Engineer: The target is the ethanolamine utilization protein EutM from Myxococcia: MAEALGMIECMSFPAILEAADVMLKLATVQFISIEKTGGGCVTVLVSGELRAVKDAIELGVQAAEKVGEVLSLHVIDNAHPALFEHMKQSTSRL

The starting binder is a nanobody: QVQLQESGGGLVQAGGSLRLSCAASGSISSINIMGWYRQAPGKQRELVAHSYSNGATQYADSVKGRFTISRDNAKNTVYLQMNSLKPEDTAVYYCNALIQGASDIARRYWGQGTQVTVSS

Predicted starting complex, target first:
Amino acid sequence: MAEALGMIECMSFPAILEAADVMLKLATVQFISIEKTGGGCVTVLVSGELRAVKDAIELGVQAAEKVGEVLSLHVIDNAHPALFEHMKQSTSRL
Amino acid sequence: QVQLQESGGGLVQAGGSLRLSCAASGSISSINIMGWYRQAPGKQRELVAHSYSNGATQYADSVKGRFTISRDNAKNTVYLQMNSLKPEDTAVYYCNALIQGASDIARRYWGQGTQVTVSS
Repeated sequence: MAEALGMIECMSFPAILEAADVMLKLATVQFISIEKTGGGCVTVLVSGELRAVKDAIELGVQAAEKVGEVLSLHVIDNAHPALFEHMKQSTSRL
Repeated sequence: QVQLQESGGGLVQAGGSLRLSCAASGSISSINIMGWYRQAPGKQRELVAHSYSNGATQYADSVKGRFTISRDNAKNTVYLQMNSLKPEDTAVYYCNALIQGASDIARRYWGQGTQVTVSS
């Protein structure tokens, strides 16, 4: 029931797209958003079961590193439902 | 609090071998990427090799077949076996890793660098 939230941050939009594509094709996670976080940084957010999110992060980091540099990653276990609602609203403003 | 320490650099003749080591220390929860970059005088720093947590590896074209990256997850250590060394391999070699320390966020860390000099 509770979902994990996974994040990968890069300085390169193409690297983020590569990470997102690989994560969604090869792991059982859902796409939430891609956020421009300032200073040229871009972050992809996915959700799912904790193990699936961790697996997605491993695959996504490897994919992104073929194109650009991964700056950071983060996993939030049992993320509060309000976090997902907020991020969906942010995406709709693009 | 997380630190990377390289060792194993030095002077070697062309055709020779060296093995670099890099150990991560401090409060470490997990390590995603461990790898090596190098920078020769007047050049941009370039990727040499990455070892990913799932066992995958990545090499620069200039070192494929000559260099082998490996890691010992129990020791949080990555190795670079450099064979058939050439003068153009002369550079400062930097260890790099994407590490989750005490916080839930994993970030990149860099070592101080170790000099590798290949004489002809």

Where do they meet?

Analyst: At a helix and a neighboring strand of EutM, within residues 57 to 74. The helix presents Glu58, Val61, Gln62 and Glu65, a loop adds Glu69 and Val70, and the strand carries Leu73 and His74. The nanobody's CDR1 and CDR2 loops lie mainly against the helix, while CDR3 follows the strand. Numbering is sequential along each chain, with no antibody scheme. Every structure and effect here is a prediction, untested by experiment.

Engineer: Each mutant carries swaps in the nanobody and is compared with the parent sequence, the best design up to that point. What does N32D+I33T+Y52G+I105L do?

Analyst: It is expected to reduce affinity sharply. In the parent, Asn32 touches the target's Leu73, Ile33 and Tyr52 cover the helix around Glu65, and Ile105 rests against His74. The mutant has no reliable placement. Stripping away helix contacts while adding an acid near an acidic surface could explain that, but no single swap can be blamed.

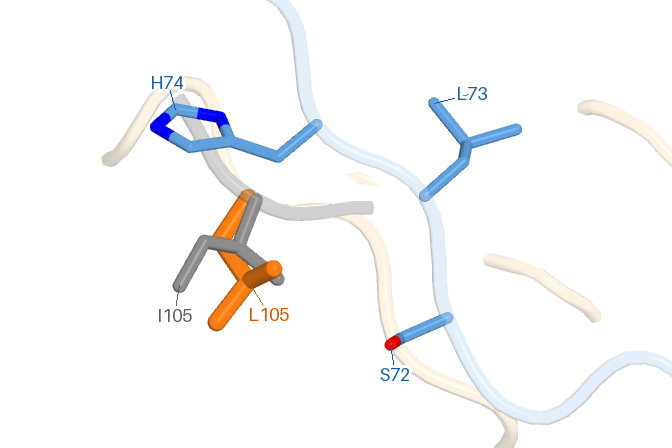
I105L near target Ser72, Leu73 and His74, with the old side chain gray, the new one orange and the target's residues blue. These views use one predicted model apiece and draw its polar contacts as dashes; the text counts only contacts that most of the models share.

Engineer: How about Y52T+L98M+D104G+A106W?

Analyst: A large drop in affinity is predicted, and the complex becomes uncertain. The parent's Leu98 and Ala106 both touch the target's Leu73, and the backbones of Ala106 and Asp104 hydrogen-bond to Leu73 and His74. Tryptophan may crowd that close approach and glycine may loosen it, while threonine offers the helix less surface than Tyr52.

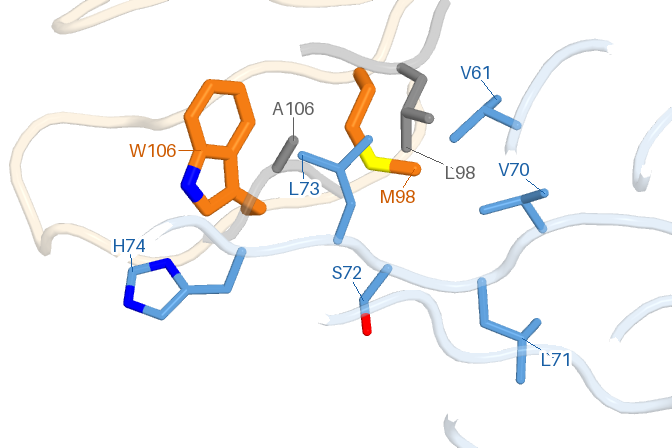
L98M and A106W with target Val61, Val70, Leu73 and nearby strand residues.

Engineer: And Y52R+S53R+L98Y+A106L?

Analyst: This too is expected to weaken binding greatly. Arginines might seem suited to an acidic helix, but they replace Tyr52, which lies against the target's Gln62 and Glu65, and Ser53, which hydrogen-bonds to Glu58. Both CDR3 swaps add bulk beside Leu73. No dependable arrangement emerges, so crowding is only a guess.

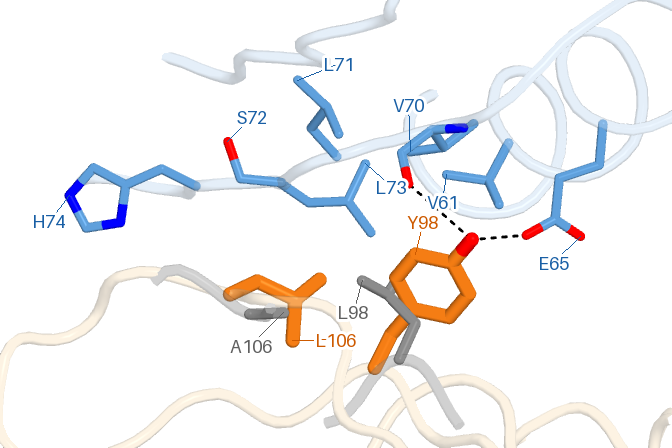
L98Y and A106L with target Val61, Glu65, Val70 and Leu73.

Engineer: What happens with I105L+R108S in CDR3?

Analyst: Predicted affinity falls steeply. The parent's Arg108 forms salt bridges with the target's Glu65 and Glu69 and hydrogen-bonds to the backbone of Val70. Serine has neither the charge nor the reach for that, and the mutant finds no clear position. Reshaping Ile105 beside His74 may contribute as well.

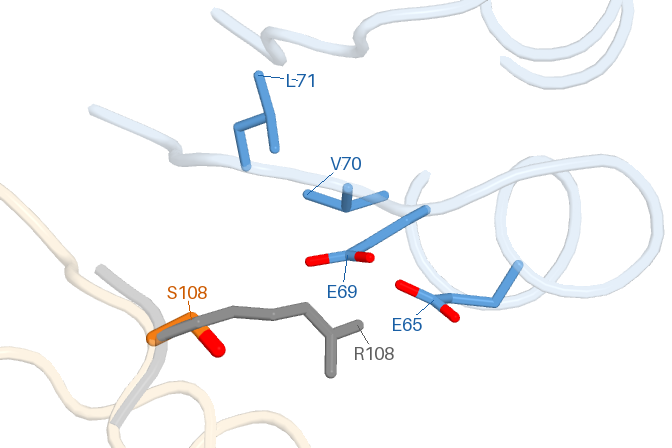
R108S, overlaid on the parent's pose, with target Glu65, Glu69, Val70 and Leu71.

Engineer: What about S29R+D104P?

Analyst: That pair is expected to enhance affinity, and it becomes the parent sequence. The contacts don't explain why. Position 29 in CDR1 makes no lasting contact before or after, and Pro104 keeps the backbone hydrogen bond and packing that Asp104 has with the target's His74. Proline may stiffen CDR3, and both swaps make the binder more positive, which could suit an acidic site.

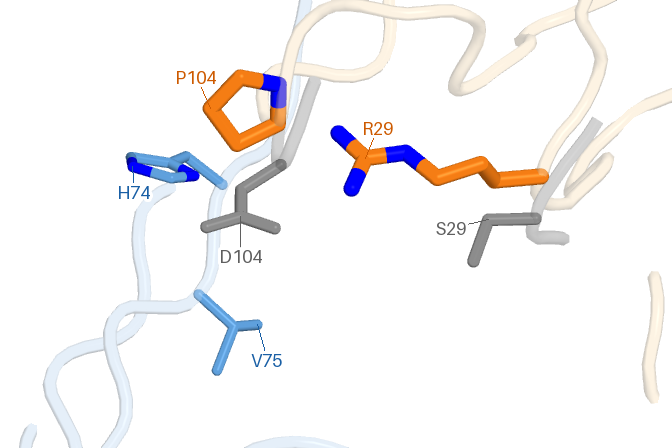
D104P and S29R, with target His74 and Val75.

Engineer: On that parent, what does L98Y+I105T give?

Analyst: Much weaker predicted binding, with no trustworthy docking. Leu98 meets the target's Leu73 and Ile105 meets His74, so both swaps add polarity where hydrocarbon touches the strand. Tyrosine is also larger and threonine smaller than what each replaces, which may spoil the fit.

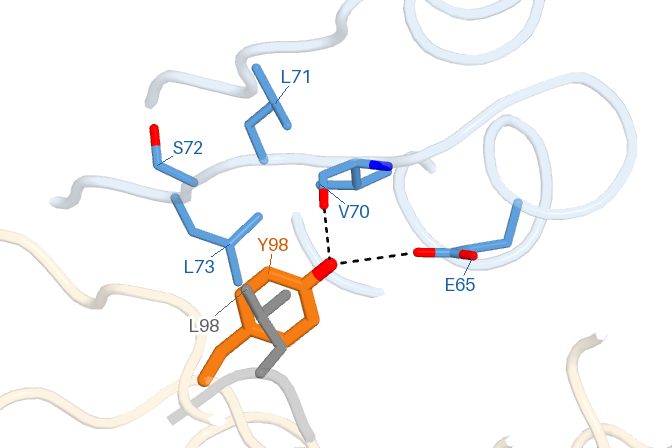
L98Y with target Glu65, Val70, Leu71, Ser72 and Leu73.

Engineer: And L98G by itself?

Analyst: It is expected to reduce affinity greatly. Glycine removes the side chain that meets the target's Leu73 and makes the base of CDR3 more flexible. This one swap leaves the binding mode unresolved, which suggests that Leu98 is an anchor.

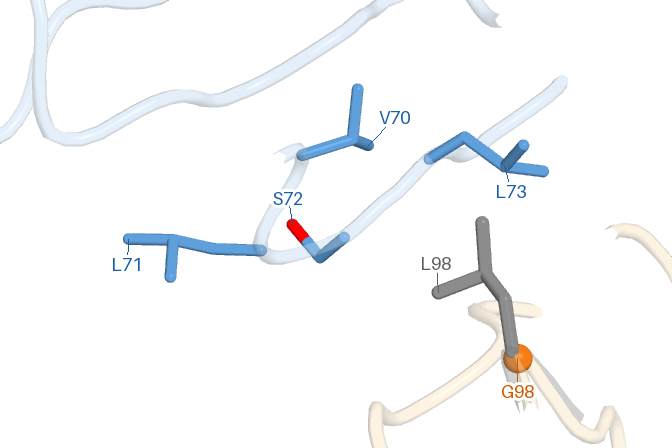
L98G, overlaid on the parent's pose, with target Val70 through Leu73.

Engineer: How does L98F compare with the parent?

Analyst: Again, the expected loss of affinity is large. Phenylalanine is hydrophobic like leucine, yet the contact with the target's Leu73 gives way to an uncertain complex. Shape evidently matters too, and a broad, rigid ring probably doesn't fit this space.

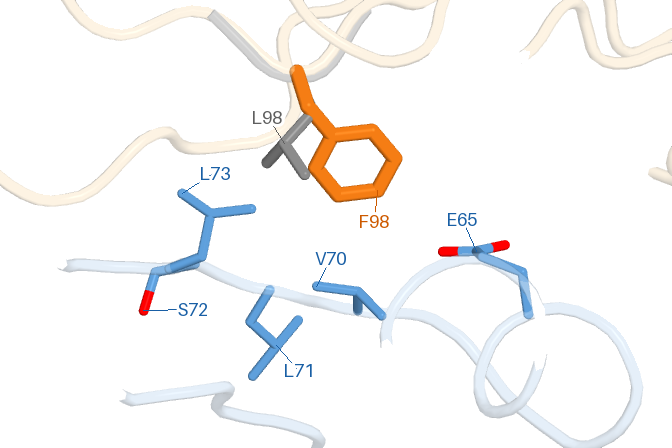
L98F, overlaid on the parent's pose, with target Glu65 and Val70 through Leu73.

Engineer: What is the effect of N32L+Y52K, in CDR1 and CDR2?

Analyst: Binding is predicted to be far weaker. In this parent, Asn32 only grazes the target's Glu58, Val61 and Leu73, whereas Tyr52 lies across Val61, Gln62 and Glu65. The mutant cannot be placed with confidence. I suspect that lysine's charge is a poor trade for a flat ring, though Leu32 may share responsibility.

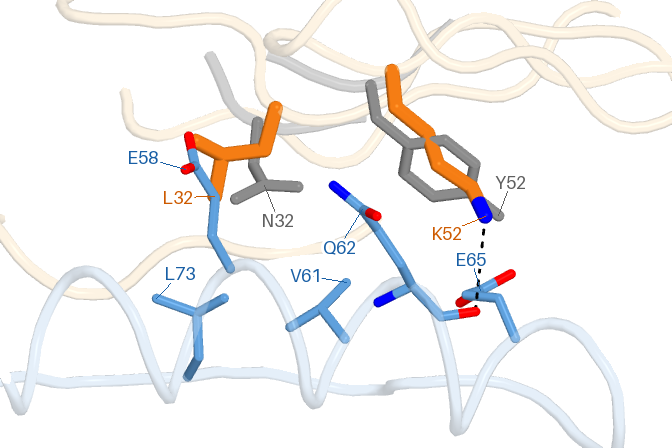
Y52K and N32L with target Glu58, Val61, Gln62, Glu65 and Leu73.

Engineer: What about P104V+A106D?

Analyst: It is expected to reduce affinity substantially, although the contacts persist. Val104 still touches and hydrogen-bonds to the target's His74, and Asp106 keeps the backbone pairing and packing with Leu73. The contacts therefore leave the loss unexplained. Placing a carboxylate against leucine may be costly, as may giving up proline's rigidity.

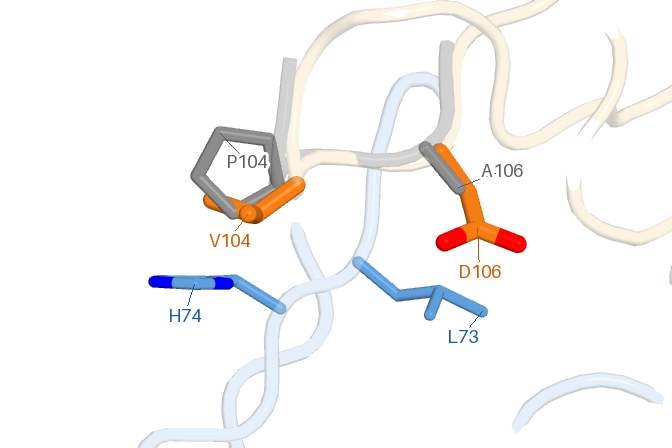
A106D and P104V with target Leu73 and His74.

Engineer: And Y52M+L98Y?

Analyst: Modelled affinity drops a long way, and the binder has no settled position. Flexible methionine replaces the ring over the target's Val61, Gln62 and Glu65, while a ring replaces the leucine beside Leu73. Given the L98F result, Tyr98 could be enough to account for this, so we learn little about Met52.

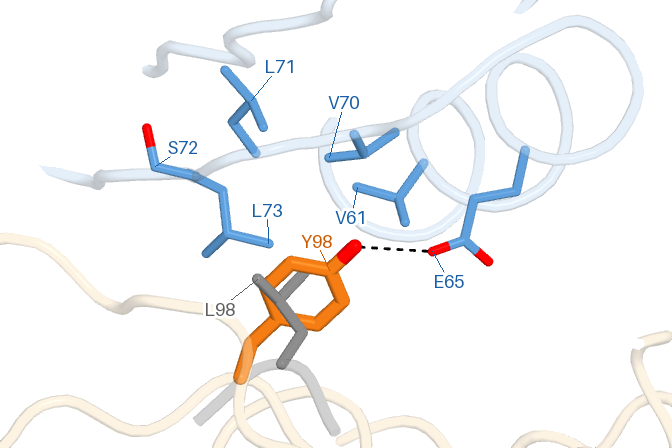
L98Y with target Val61, Glu65 and Val70 through Leu73.

Engineer: How does I105P+R108M fare?

Analyst: The prediction is a severe loss of affinity, with no credible complex. Methionine retains much of Arg108's length but cannot form its salt bridges to the target's Glu65 and Glu69. Proline also replaces the isoleucine against His74 and could distort the backbone next to Ala106. Both Arg108 mutants alter position 105 too, so the causes stay entangled.

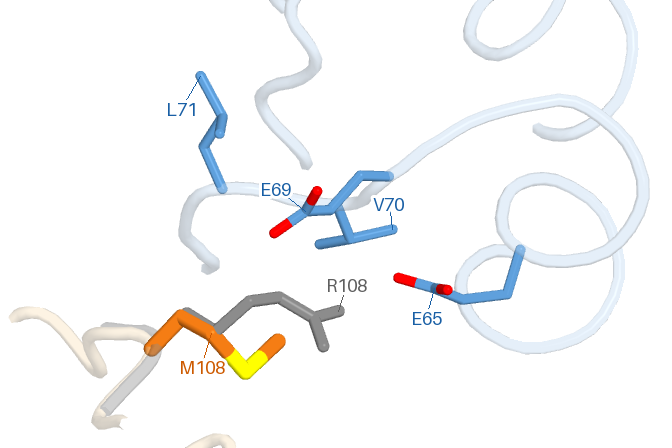
R108M, overlaid on the parent's pose, with target Glu65, Glu69, Val70 and Leu71.

Engineer: What does L98P do alone?

Analyst: It is expected to reduce affinity heavily, leaving the docking in doubt. Proline lacks leucine's reach toward the target's Leu73 and constrains the backbone. Together with the glycine and phenylalanine results, this suggests that the position needs something very close to leucine's size and shape.

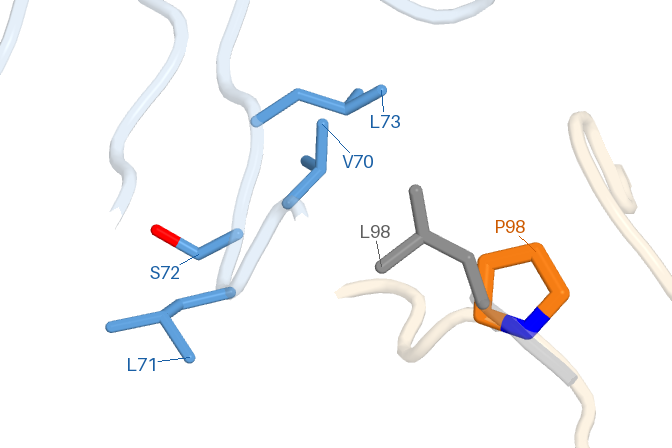
L98P, overlaid on the parent's pose, with target Val70 through Leu73.

Engineer: And N32Y alone?

Analyst: This swap is expected to enhance affinity, and it joins the parent sequence. Where asparagine only brushes the surface, Tyr32 settles against the target's Glu58 and Leu73, spanning helix and strand. The binder's Leu98 also trades its contact with Leu73 for Val61 and Val70. The ring plausibly fills space that asparagine leaves open.

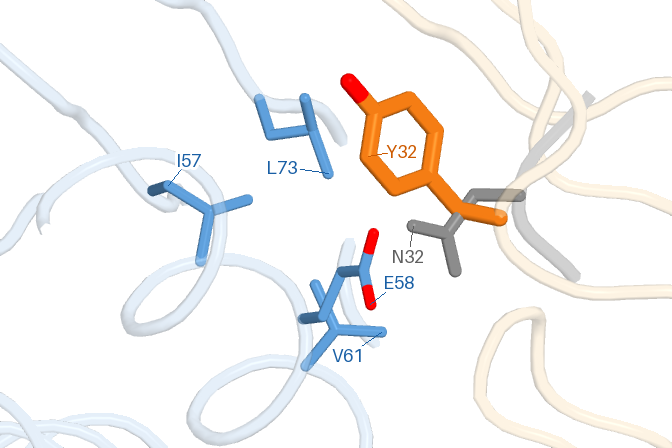
N32Y with target Ile57, Glu58, Val61 and Leu73.

Engineer: From there, what about Y32S+Y52I+N54K+L98I?

Analyst: Predicted binding weakens dramatically, and no convincing arrangement remains. The mutant gives up the Tyr32 ring against the target's Glu58 and Leu73, the Tyr52 ring against Gln62 and Glu65, and the asparagine that hydrogen-bonds to Gln62. It also changes the branching of Leu98 beside Val61 and Val70. Any of these could matter.

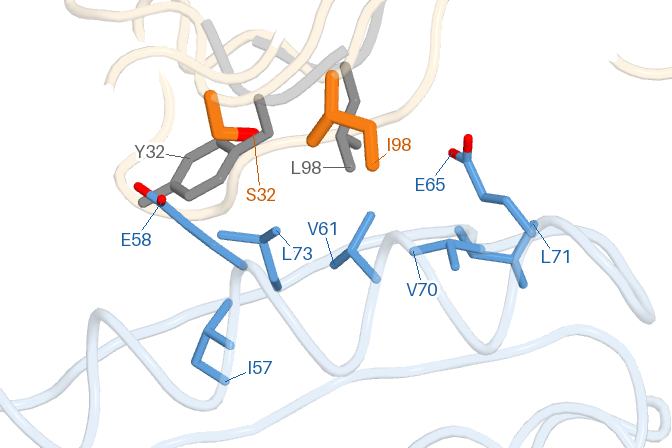
L98I and Y32S with target Glu58, Val61, Glu65, Val70 and Leu73.

Engineer: And the pair Y52R+L98I?

Analyst: A major reduction in affinity is expected, again without a well-defined complex. Arginine may cover the target's Gln62 and Glu65 less snugly than tyrosine does. Isoleucine branches closer to the backbone than leucine and may sit poorly against Val61 and Val70. Neither swap appears alone, so both explanations are tentative.

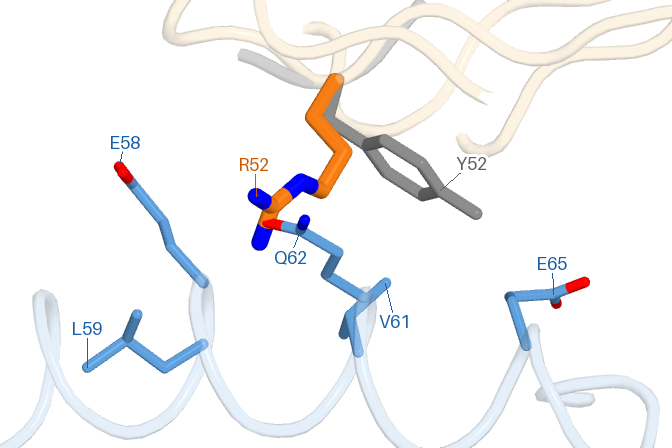
Y52R, overlaid on the parent's pose, with target Glu58, Val61, Gln62 and Glu65.

Engineer: What comes of S30K+I33L+H50K+Y52F?

Analyst: Together they are expected to enhance affinity, and all four enter the parent sequence. Ser30 has no stable contact, but Lys30 forms a salt bridge with the target's Glu58. His50 simply touches Glu65, whereas Lys50 adds a salt bridge and a hydrogen bond to its backbone. Phe52 keeps a ring against Gln62 and Glu65 and also reaches Val61, while Leu33 retains Glu65 but loses Val61.

Elsewhere, the binder's framework Tyr37 gains packing and a hydrogen bond with Glu69, Arg108 loses its salt bridge to that residue, and Ser53 regains its bond to Glu58. Pairing the acids while preserving the ring is a plausible explanation, but no swap can be credited individually.

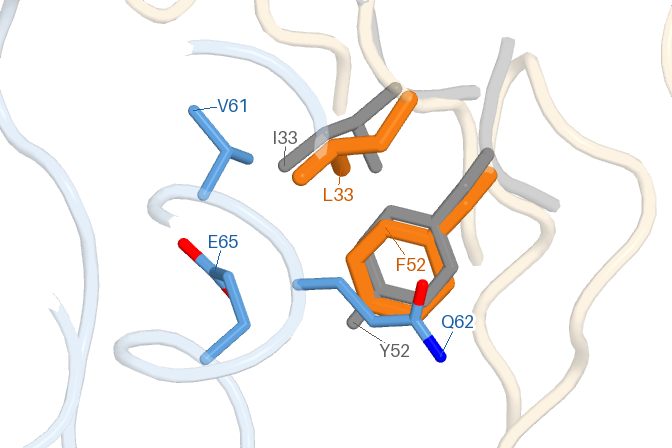
Y52F and I33L with target Val61, Gln62 and Glu65.

Engineer: What does N54Y+I105D do to that parent?

Analyst: It is expected to reduce affinity markedly, though the binder stays docked. Tyr54 leans against the target's Glu58 in place of Asn54's hydrogen bond to Gln62. Asp105 still touches His74, but with a charged group replacing hydrocarbon. The binder's Phe52 loses Val61, and Tyr32 picks up Ile57. The new packing apparently fails to compensate for the lost bond, the added acid or both.

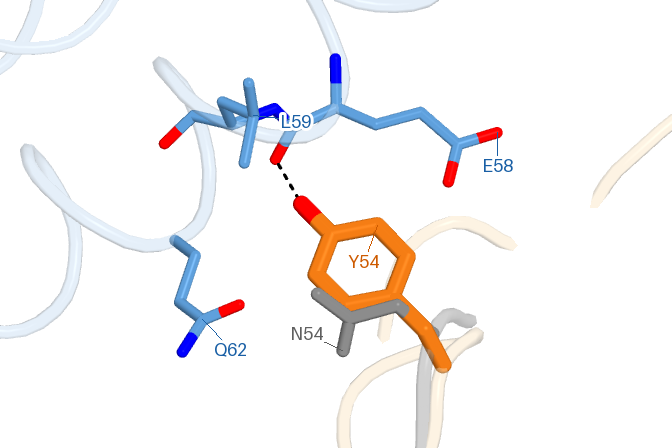
N54Y with target Glu58, Leu59 and Gln62.

Engineer: Which design comes out best overall?

Analyst: The one carrying S29R+S30K+N32Y+I33L+H50K+Y52F+D104P. It is predicted to bind far better than the starting nanobody, with a confidently modelled interface.

Its sequence is: QVQLQESGGGLVQAGGSLRLSCAASGSIRKIYLMGWYRQAPGKQRELVAKSFSNGATQYADSVKGRFTISRDNAKNTVYLQMNSLKPEDTAVYYCNALIQGASPIARRYWGQGTQVTVSS

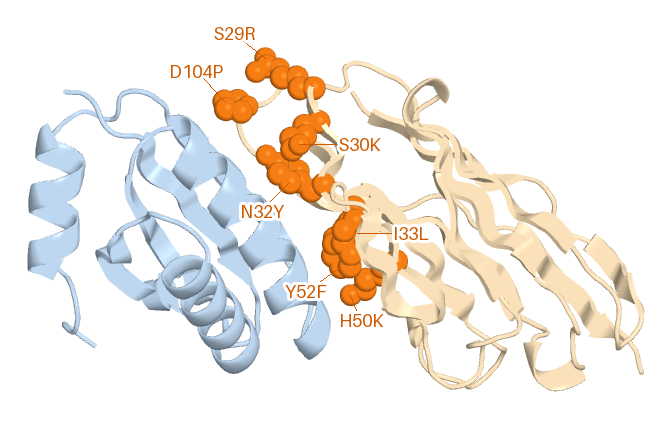
The whole final complex, with the target pale blue, the binder pale orange and the side chains that differ from the start as orange spheres.

Engineer: So what does this target want from a binder?

Analyst: The predictions favor positive charges placed where they can reach its acids: Lys30 for Glu58, and Lys50 and Arg108 for Glu65. They favor aromatic rings at binder positions 32, spanning Glu58 and Leu73, and 52, covering Val61, Gln62 and Glu65 with Leu33 alongside. Hydrogen bonds complete that face, from the binder's Ser53 to Glu58, Asn54 to Gln62 and Tyr37 to Glu69.

Toward the strand, they favor closely fitted nonpolar side chains. Leu98 sits against the target's Val61, Val70 and Leu73, small Ala106 pairs its backbone with Leu73, and Pro104 and Ile105 rest against His74.

The clearest thing to avoid is replacing Leu98, where even single swaps carry a large predicted cost. On the less direct evidence of combined swaps, the predictions also disfavor a nonaromatic residue at 52, even a positive one, the loss of Arg108, bulk at 106, and acids at 105 or 106.